Reading the interface between a helical minibinder and a bacterial tyrosine phosphatase

The binder covers a largely acidic surface on a protein-tyrosine-phosphatase from Gammaproteobacteria. The site combines a short helical stretch, carrying glutamates and an exposed leucine, with neighboring loops, one of them rich in acidic side chains. Against it sits an 83-residue minibinder with three helices. All the structures and binding effects below are computed, and none has been measured.

Target sequence: MSHPFDELVLEGSAALLFTPCPGTKTEALKDALLTLKQAGASAILTLMPREEMELNQVTDLPALCEELGLAWFHCPIEDDHAPRADFATAWQQQGPQIHQLLKEGKKVAIHCKGGSGRTGLVAAQILLERGIDKERVKQRIQALRPNALTLAPHQAYFQSLS

Starting binder: QPASVASYREYKKHKTKAQLKQLIRDMQRFVVRKKVLLAKAKAALAAAGGTDPHLIDRRDGHQEDLDMGHMVIKALKELLAEA

Predicted structure:
């Protein structure tokens, strides 16, 4: 089976692909990245801390993304935890580039380990930053990932965003 | 591709002693944080009655990460001793 993903369609052909960690399902890491590229992804946003990438043996993500012509972004969030200062620093630097791709009608694949909690949280932040109100953001995210935005630290973080 | 301990060792065999020591320290701190997350996930599952499939999956995911973290630390320590 090919690497799974679910698409959240945005305006102007832009989309977010919600996906589990490439290389941890049925395909090897490079083949999973090819599947995402063939689905239209121009970029991969990795939310797993480096240590989690070690456990899952996906530390080749940046080199393989470069080889395949995919932009690679790394904005780490510890599993089952609110984003910390390291995420905020990374997002300040990389978030504008992600938004520029979406403005150009490109697709960005977002993954953590499972493609649900942390993935849904960052997708929610992207939608809020695009001007969608919080209730509609929550509805759209949870339609694809019913358990996203249900963990107390994620709820508190989401509510804290303007 | 899923990896075995042997594949992980092969992938890391070219790291310097300094790189191996740093990886071990980082993974040890990660394991400490995972022990806390596992304890919280167990408590949440118990508080919800023990049968919620989502909470079961969360607890099991943290347990798997913890188990794998210990295996990675062991493999890195073996490589360090050989370096």
């Amino acid at each position: 089976m090919s690497h799974p993903f679910d698409e959240l369609v945005l305006e102007g052909s832009a989309a977010l692909l919600f996906t589990p960690c490439p290389g941890t399902k049925t395909e090897a890491l490079k083949d999973a990245l090819l599947t995402l590229k063939q689905a239209g992804a121009s970029a991969i946003l990795t939310l797993m801390p480096r240590e989690e990438m070690e456990l899952n043996q996906v530390t080749d993500l940046p080199a393989l993304c470069e080889e395949l012509g995919l932009a690679w972004f790394h904005c780490p969030i510890e599993d089952d935890h609110a984003p910390r200062a390291d995420f905020a620093t990374a997002w300040q630097q990389q978030g504008p580039q992600i938004h520029q791709l979406l403005k150009e009608g490109k697709k960005v694949a977002i993954h953590c380990k499972g493609g649900s909690g942390r993935t849904g949280l960052v997708a929610a932040q992207i939608l809020l930053e695009r001007g969608i109100d919080k209730e509609r953001v929550k509805q759209r995210i949870q339609a694809l990932r019913p358990n996203a935005l249900t963990l107390a630290p994620h709820q508190a973080y989401f509510q804290s965003l303007s | 591709q899923p990896a075995s301990v042997a594949s992980y060792r092969e992938y890391k065999k070219h790291k310097t002693k300094a790189q191996l020591k740093q990886l071990i320290r980082d993974m040890q701190r990660f394991v400490v944080r995972k022990k806390v997350l596992l304890a919280k996930a167990k408590a949440a599952l118990a508080a919800a009655g023990g049968t919620d499939p989502h909470l079961i999956d969360r607890r099991d995911g943290h347990q798997e990460d913890l188990d794998m973290g210990h295996m990675v630390i062991k493999a890195l320590k073996e490589l360090l001793a050989e370096a």

Each round mutates the template, meaning the best design so far, and is judged against it. Mutations always refer to the binder.

Round 1 is K12F. Lys12, on the binder's first helix, forms a salt bridge with target Glu54. The predicted effect on binding is an improvement. Phe12 packs against that same glutamate, and the nearby binder tyrosines adjust. Tyr8 trades its hydrogen bond to Glu54 for packing and a backbone hydrogen bond at target Leu55, while Tyr11 leaves target Asp60 and settles against Gln57. An exposed salt bridge competes with water, so covering the glutamate's carbon chain with a ring may be worth more. K12F joins the template.

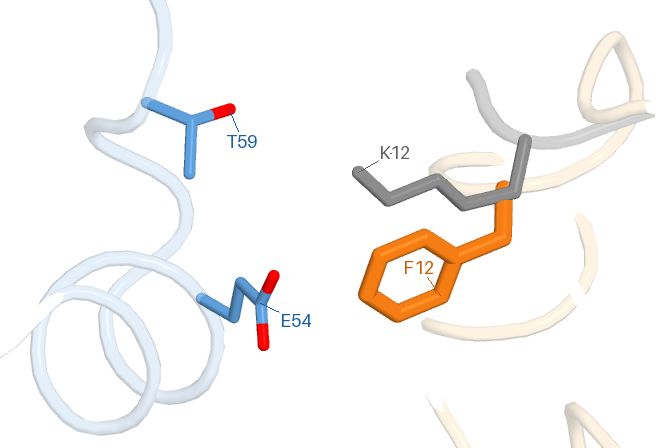
K12F near target Glu54 and Thr59, with the old side chain in gray, the new one in orange and target residues in blue. Here and below, any dashes link polar atoms that lie close in one sampled model; the text counts only contacts that most of the models share.

Round 2 tries Y11N, also on the first helix. Tyr11 packs on target Gln57 and hydrogen-bonds to Thr59, including its backbone. The mutation is predicted to weaken binding greatly, and the variant has no reliable placement on the target. Asparagine can make hydrogen bonds, but probably lacks the reach and flat surface this loop calls for.

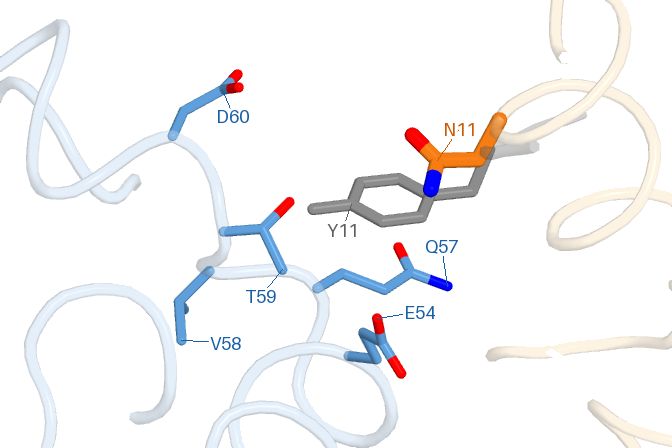
Y11N overlaid on the template's pose, beside target Gln57, Thr59 and Asp60.

Round 3 combines Y11H+H54L. Tyr11 holds the target's Gln57 and Thr59, while His54, on the binder's third helix, rests on target Asn147. Following these mutations, the modeled complex is far less stable. His11 still packs on Gln57 but makes no hydrogen bond to Thr59, and Leu54 finds no lasting partner. The binder's Phe12 also leaves target Glu54, and its Arg58 loses a salt bridge to Asp80. Either mutation could be responsible.

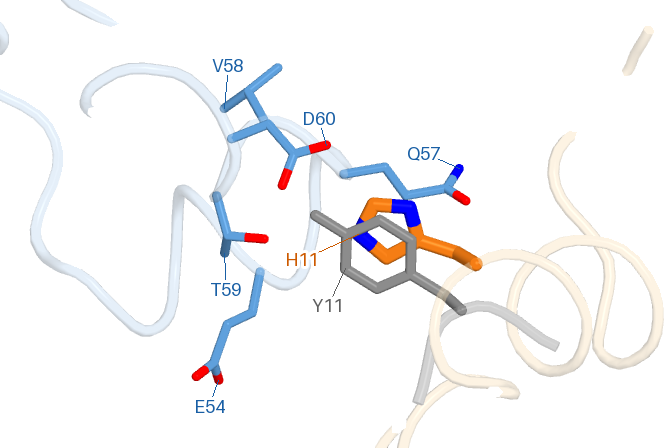
Y11H with target Gln57, Thr59 and their neighbors.

Round 4 makes R33P in the second helix. Arg33 forms salt bridges with target Glu51 and Glu78, though it also lies near the target's Arg84. When the mutation is modeled, the complex is strongly destabilized. Pro33 only grazes Glu78, and the binder shifts. Proline both removes a well-placed charge and tends to kink helices, and either could explain the loss.

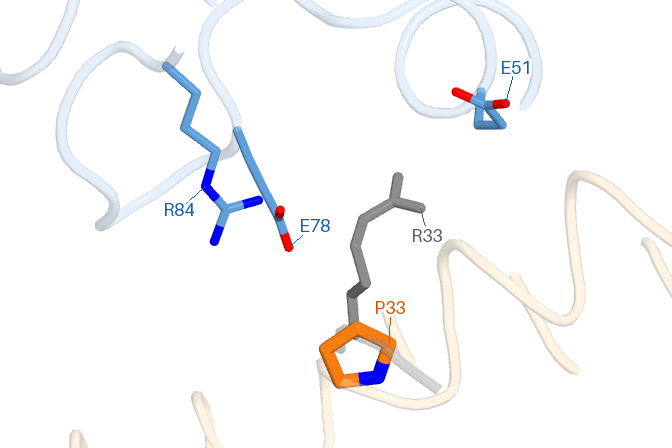
R33P with target Glu51, Glu78 and Arg84.

Round 5 tests D65F on the third helix. Asp65 packs on target Leu55 and sits close to the like charges of Glu52 and Asp79. In the prediction, the swap hurts binding. Phe65 does pack on target Glu52, Leu55 and Lys113, but the second helix pays for it: Asp26 loses its packing on target Glu51, Phe30 leaves Glu52, and Lys34 loses a salt bridge to Asp79. The ring may crowd its neighbors out of position.

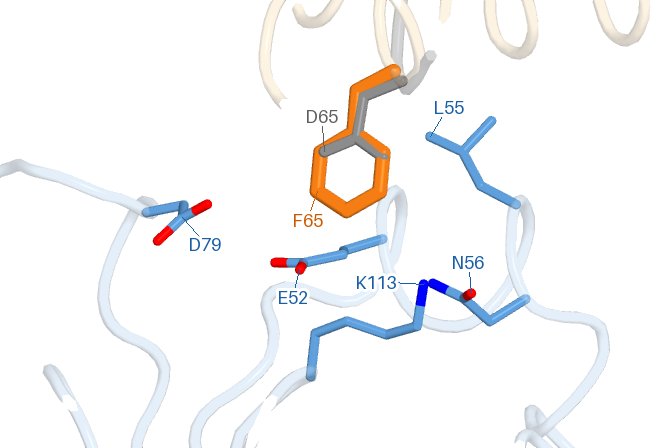
D65F among target Glu52, Leu55, Asp79 and Lys113.

Round 6 pairs F12N+G69F. Phe12 lies against target Glu54, and Gly69, on the third helix, just brushes target Leu55. The computed effect on binding is a large reduction. The binder docks differently, with Asn12 hydrogen-bonding to target Gln155 and Phe69 on Leu151, Ala152 and Pro153. Removing one ring may loosen the original fit and adding the other may obstruct it, but the effects cannot be separated.

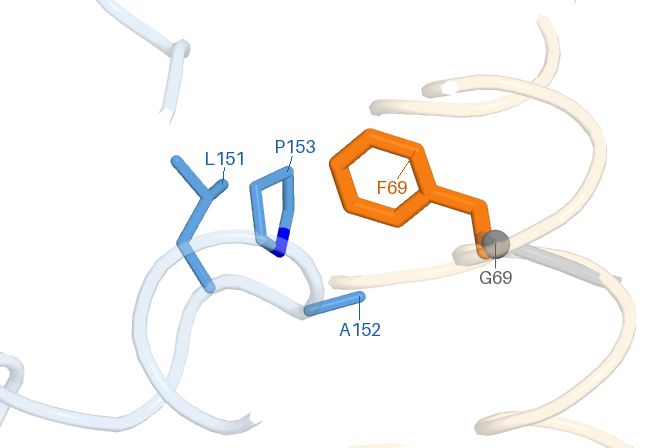
G69F near target Leu151, Ala152 and Pro153, with the old binder overlaid on the new pose.

Round 7 applies F30W+K34Y to the second helix. Phe30 packs across target Glu51, Glu52 and Leu55, and Lys34 pairs with Asp79. Together the mutations are predicted to weaken binding. Trp30 keeps Glu51 and Leu55 but not Glu52, Tyr34 only skims the target's Glu78 and Asp79, and binder His62 stops packing on Asp79. The added bulk seems to buy nothing while a salt bridge is lost, though neither mutation can be singled out.

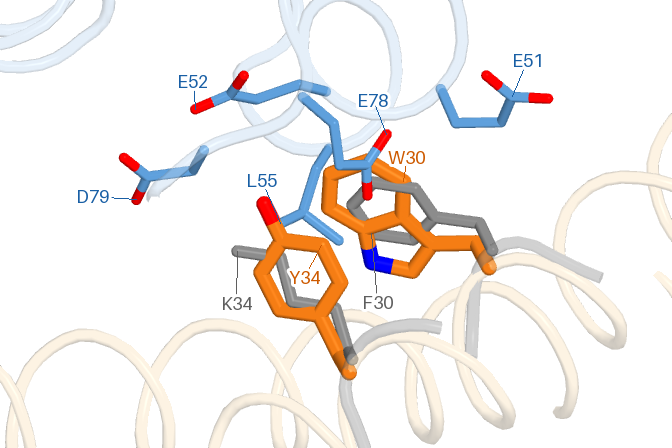
F30W+K34Y with target Glu51, Glu52, Leu55, Glu78 and Asp79.

Round 8 is Y11V, replacing the tyrosine that meets target Gln57 and Thr59. The resulting complex is expected to be much less stable, and no dependable pose emerges. Valine is hydrophobic but short and has no hydrogen-bonding group, so it presumably reproduces little of the tyrosine's fit.

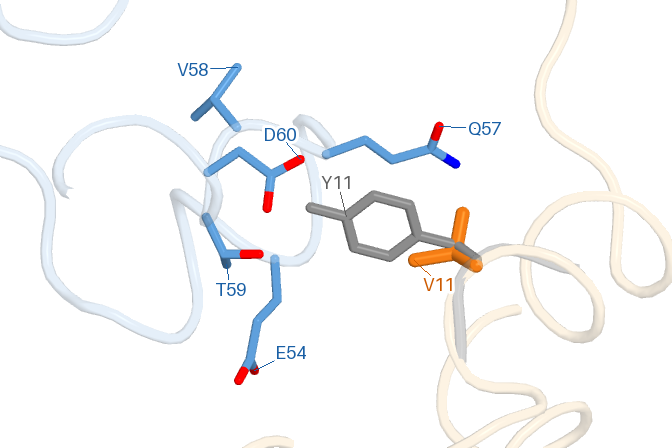
Y11V overlaid on the template's pose, beside target Gln57, Thr59 and Asp60.

Round 9 tries R58A on the third helix, where Arg58 forms a salt bridge with target Asp80. In the model, the complex is heavily destabilized. Ala58 hardly reaches Asp80, and binder Lys34 switches from target Asp79 to Glu78. New packing of binder Met27 on target Glu54 does not compensate. The acidic loop appears to favor a long, positive side chain here.

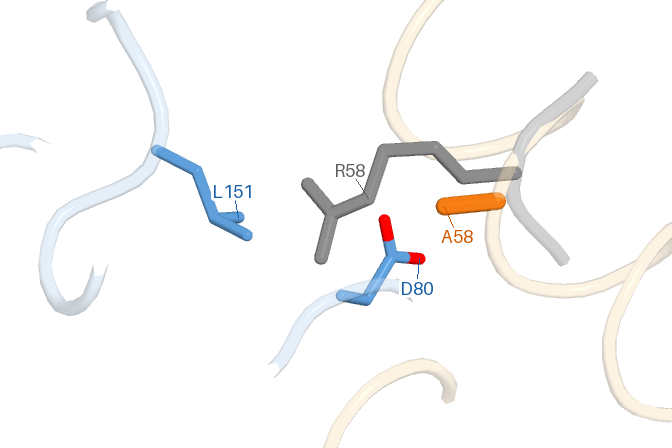
R58A with target Asp80 and Leu151.

Round 10 tests Y11G, at the tyrosine bonded to target Thr59 and packed on Gln57. By the calculation, this hurts binding badly and leaves the binder's position uncertain. Glycine offers the loop no side chain at all, and its flexibility may also weaken the first helix.

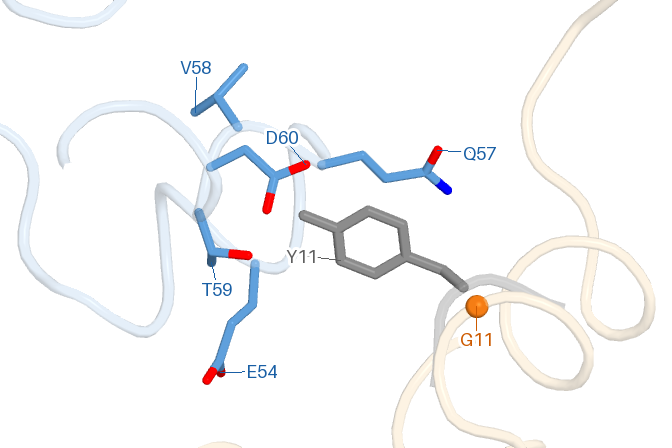
Y11G overlaid on the template's pose, beside target Gln57, Thr59 and Asp60.

Round 11 makes H62L on the third helix. His62 packs on target Asp79 and Asp80 and hydrogen-bonds to the latter. The predicted effect is a steep drop in binding, with no trustworthy pose. Leucine fills a similar volume but cannot hydrogen-bond, so it would likely cover the carboxylates without replacing the water they lose.

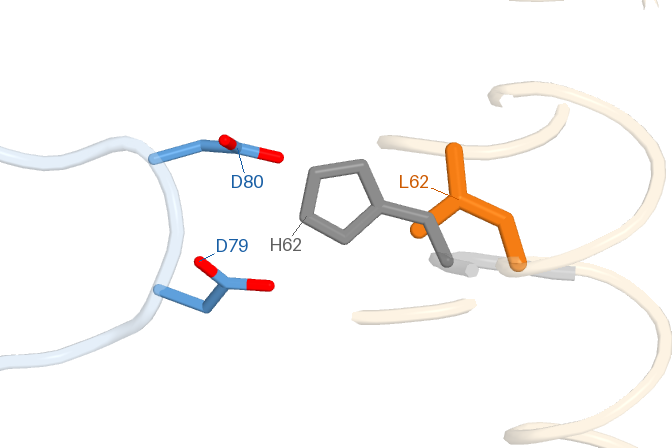
H62L with target Asp79 and Asp80.

Round 12 combines F12N+H54Q. The binder's Phe12 packs on target Glu54, and its His54 on target Asn147. The pair is predicted to weaken binding sharply, and the complex has no well-defined arrangement. Both mutations trade a ring for an amide, which may cost packing at two separate spots. Neither is tested alone, so their shares are unknown.

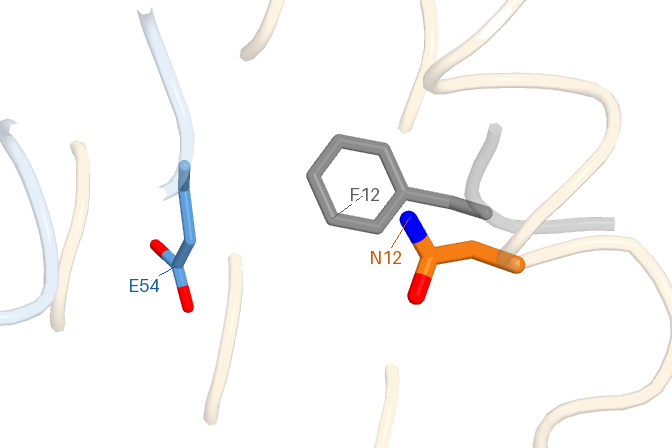
F12N overlaid on the template's pose, beside target Glu54.

Round 13 is Y8W on the first helix. Tyr8 packs on target Leu55 and Gln57 and hydrogen-bonds to the Leu55 backbone. With tryptophan, the computed complex is far less stable, and the binder cannot be placed with confidence. The indole is wider and carries its hydrogen-bond donor elsewhere, so it probably cannot match the tyrosine's geometry.

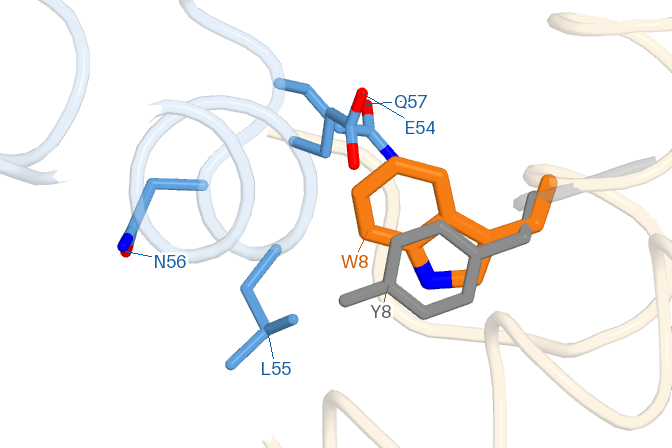
Y8W overlaid on the template's pose, beside target Leu55, Gln57 and their neighbors.

Round 14 applies K40A+A75G. Neither Lys40, on the second helix, nor Ala75, on the third, has a persistent contact with the target. When the pair is modeled, the complex is stabilized. The new residues also stay clear of the target, so the contacts do not explain the gain, and neither mutation can take the credit alone. Both enter the template.

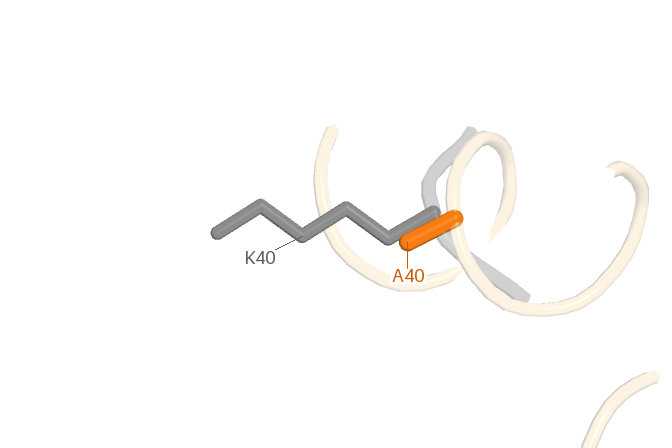
K40A, with no target residue near enough to draw.

Round 15 tests V72M on the third helix, where Val72 scarcely touches target Leu55. In the prediction, the mutation helps binding. Met72 packs on both Glu54 and Leu55 of the target. On the binder's second helix, Leu23 now meets target Glu54, Asp26 gives up packing on Glu51 and forms a salt bridge with Arg50, and Leu37 moves from Glu78 to His81. The longer, flexible side chain likely fills a gap that valine leaves open. V72M is carried forward.

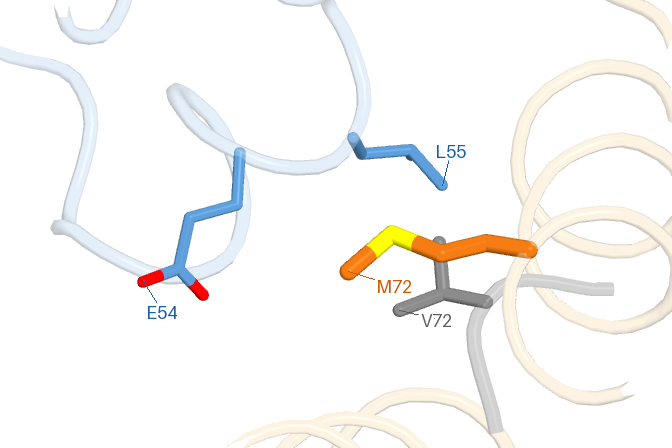
V72M with target Glu54 and Leu55.

Round 16 makes E78Q. This is the binder's own Glu78, on the third helix, and it has no steady partner on the target. The predicted effect on binding is about neutral. Gln78 makes no lasting contact either, suggesting that a charge here matters little even with an acidic target. The template keeps the glutamate.

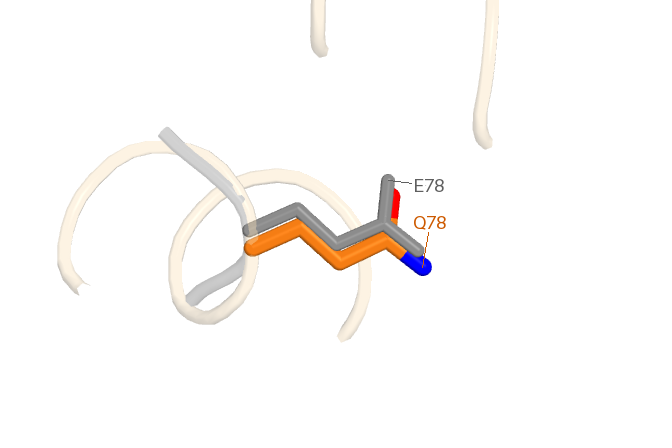
E78Q, with no target residue near enough to draw.

Round 17 tries D65V, at the aspartate that rests on target Leu55 near Glu52 and Asp79. The mutation is predicted to weaken binding severely. Val65 has no sustained target contact, binder Phe30 comes off Leu55, and binder Lys34 loses Asp79, as it does with D65F. Since both a large and a small hydrophobic replacement fare worse, Asp65 may help organize the surrounding side chains despite its apparently awkward charge.

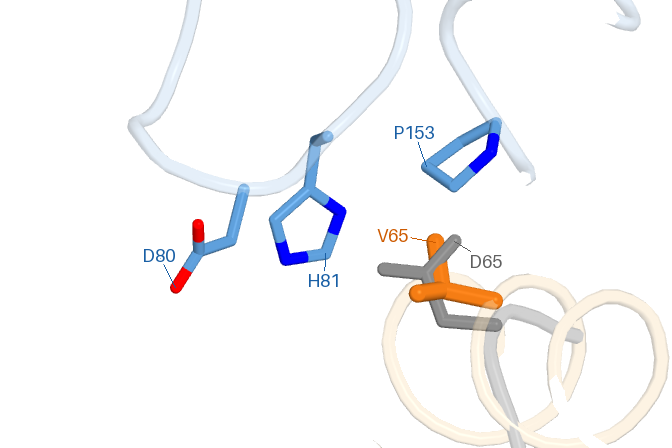
D65V with target Asp80, His81 and Pro153, with the old binder overlaid on the new pose.

Round 18 pairs Y11F+H62R. Tyr11 now hydrogen-bonds to both Gln57 and Thr59 of the target and packs on Gln57, while His62 bonds to and packs on target Asp80. Following the mutations, the modeled complex is less stable. The binder adopts another pose, with Phe11 against target Lys138, Leu149, Gln155 and Phe158, and Arg62 only glancing off His81. The missing hydroxyl, the longer side chain at position 62, or both may undo the original fit.

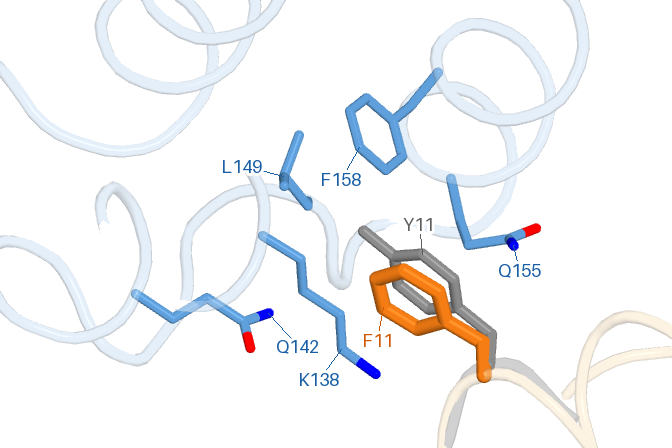
Y11F near target Lys138, Leu149, Gln155 and Phe158, with the old binder overlaid on the new pose.

The best design overall carries K12F+K40A+V72M+A75G. It is predicted to bind far better than the start, and its interface is modeled with confidence.

Final binder: QPASVASYREYFKHKTKAQLKQLIRDMQRFVVRKKVLLAAAKAALAAAGGTDPHLIDRRDGHQEDLDMGHMMIKGLKELLAEA

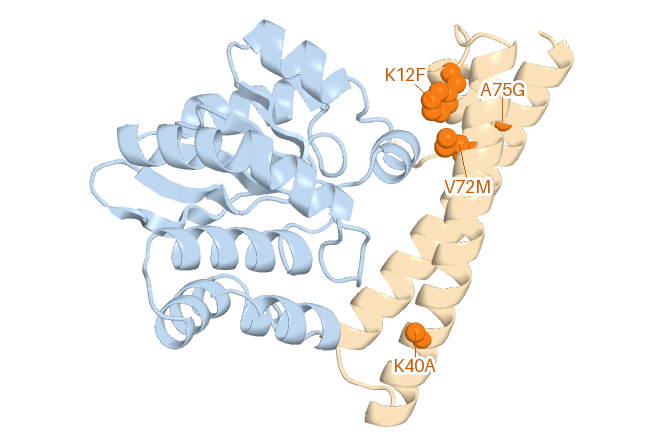
The final complex, with the target in pale blue, the binder in pale orange and the side chains that differ from the start as orange spheres.

For this target, the predictions favor close packing around its Glu54 and Leu55. The binder supplies that with phenylalanines at 12 and 30, Leu23, and methionines at 27, 68 and 72. At the adjoining Gln57 and Thr59 loop, they favor tyrosines at binder positions 8 and 11, which combine packing with hydrogen bonds to the target backbone. Every variant that replaces either tyrosine fares worse.

Facing the target's Glu78, Asp79 and Asp80, the predictions favor positive side chains at binder positions 33 and 34 and a hydrogen-bonding histidine at 62. Arg58 also looks worth keeping, although its salt bridge is not among the final model's contacts. Binder Asp26 pairs with target Arg50, and binder His54 rests on Asn147, though neither is tested alone. The predictions argue against proline within the second helix, tryptophan at 8, leucine at 62, and a hydrophobic replacement for Asp65 made just to remove its charge.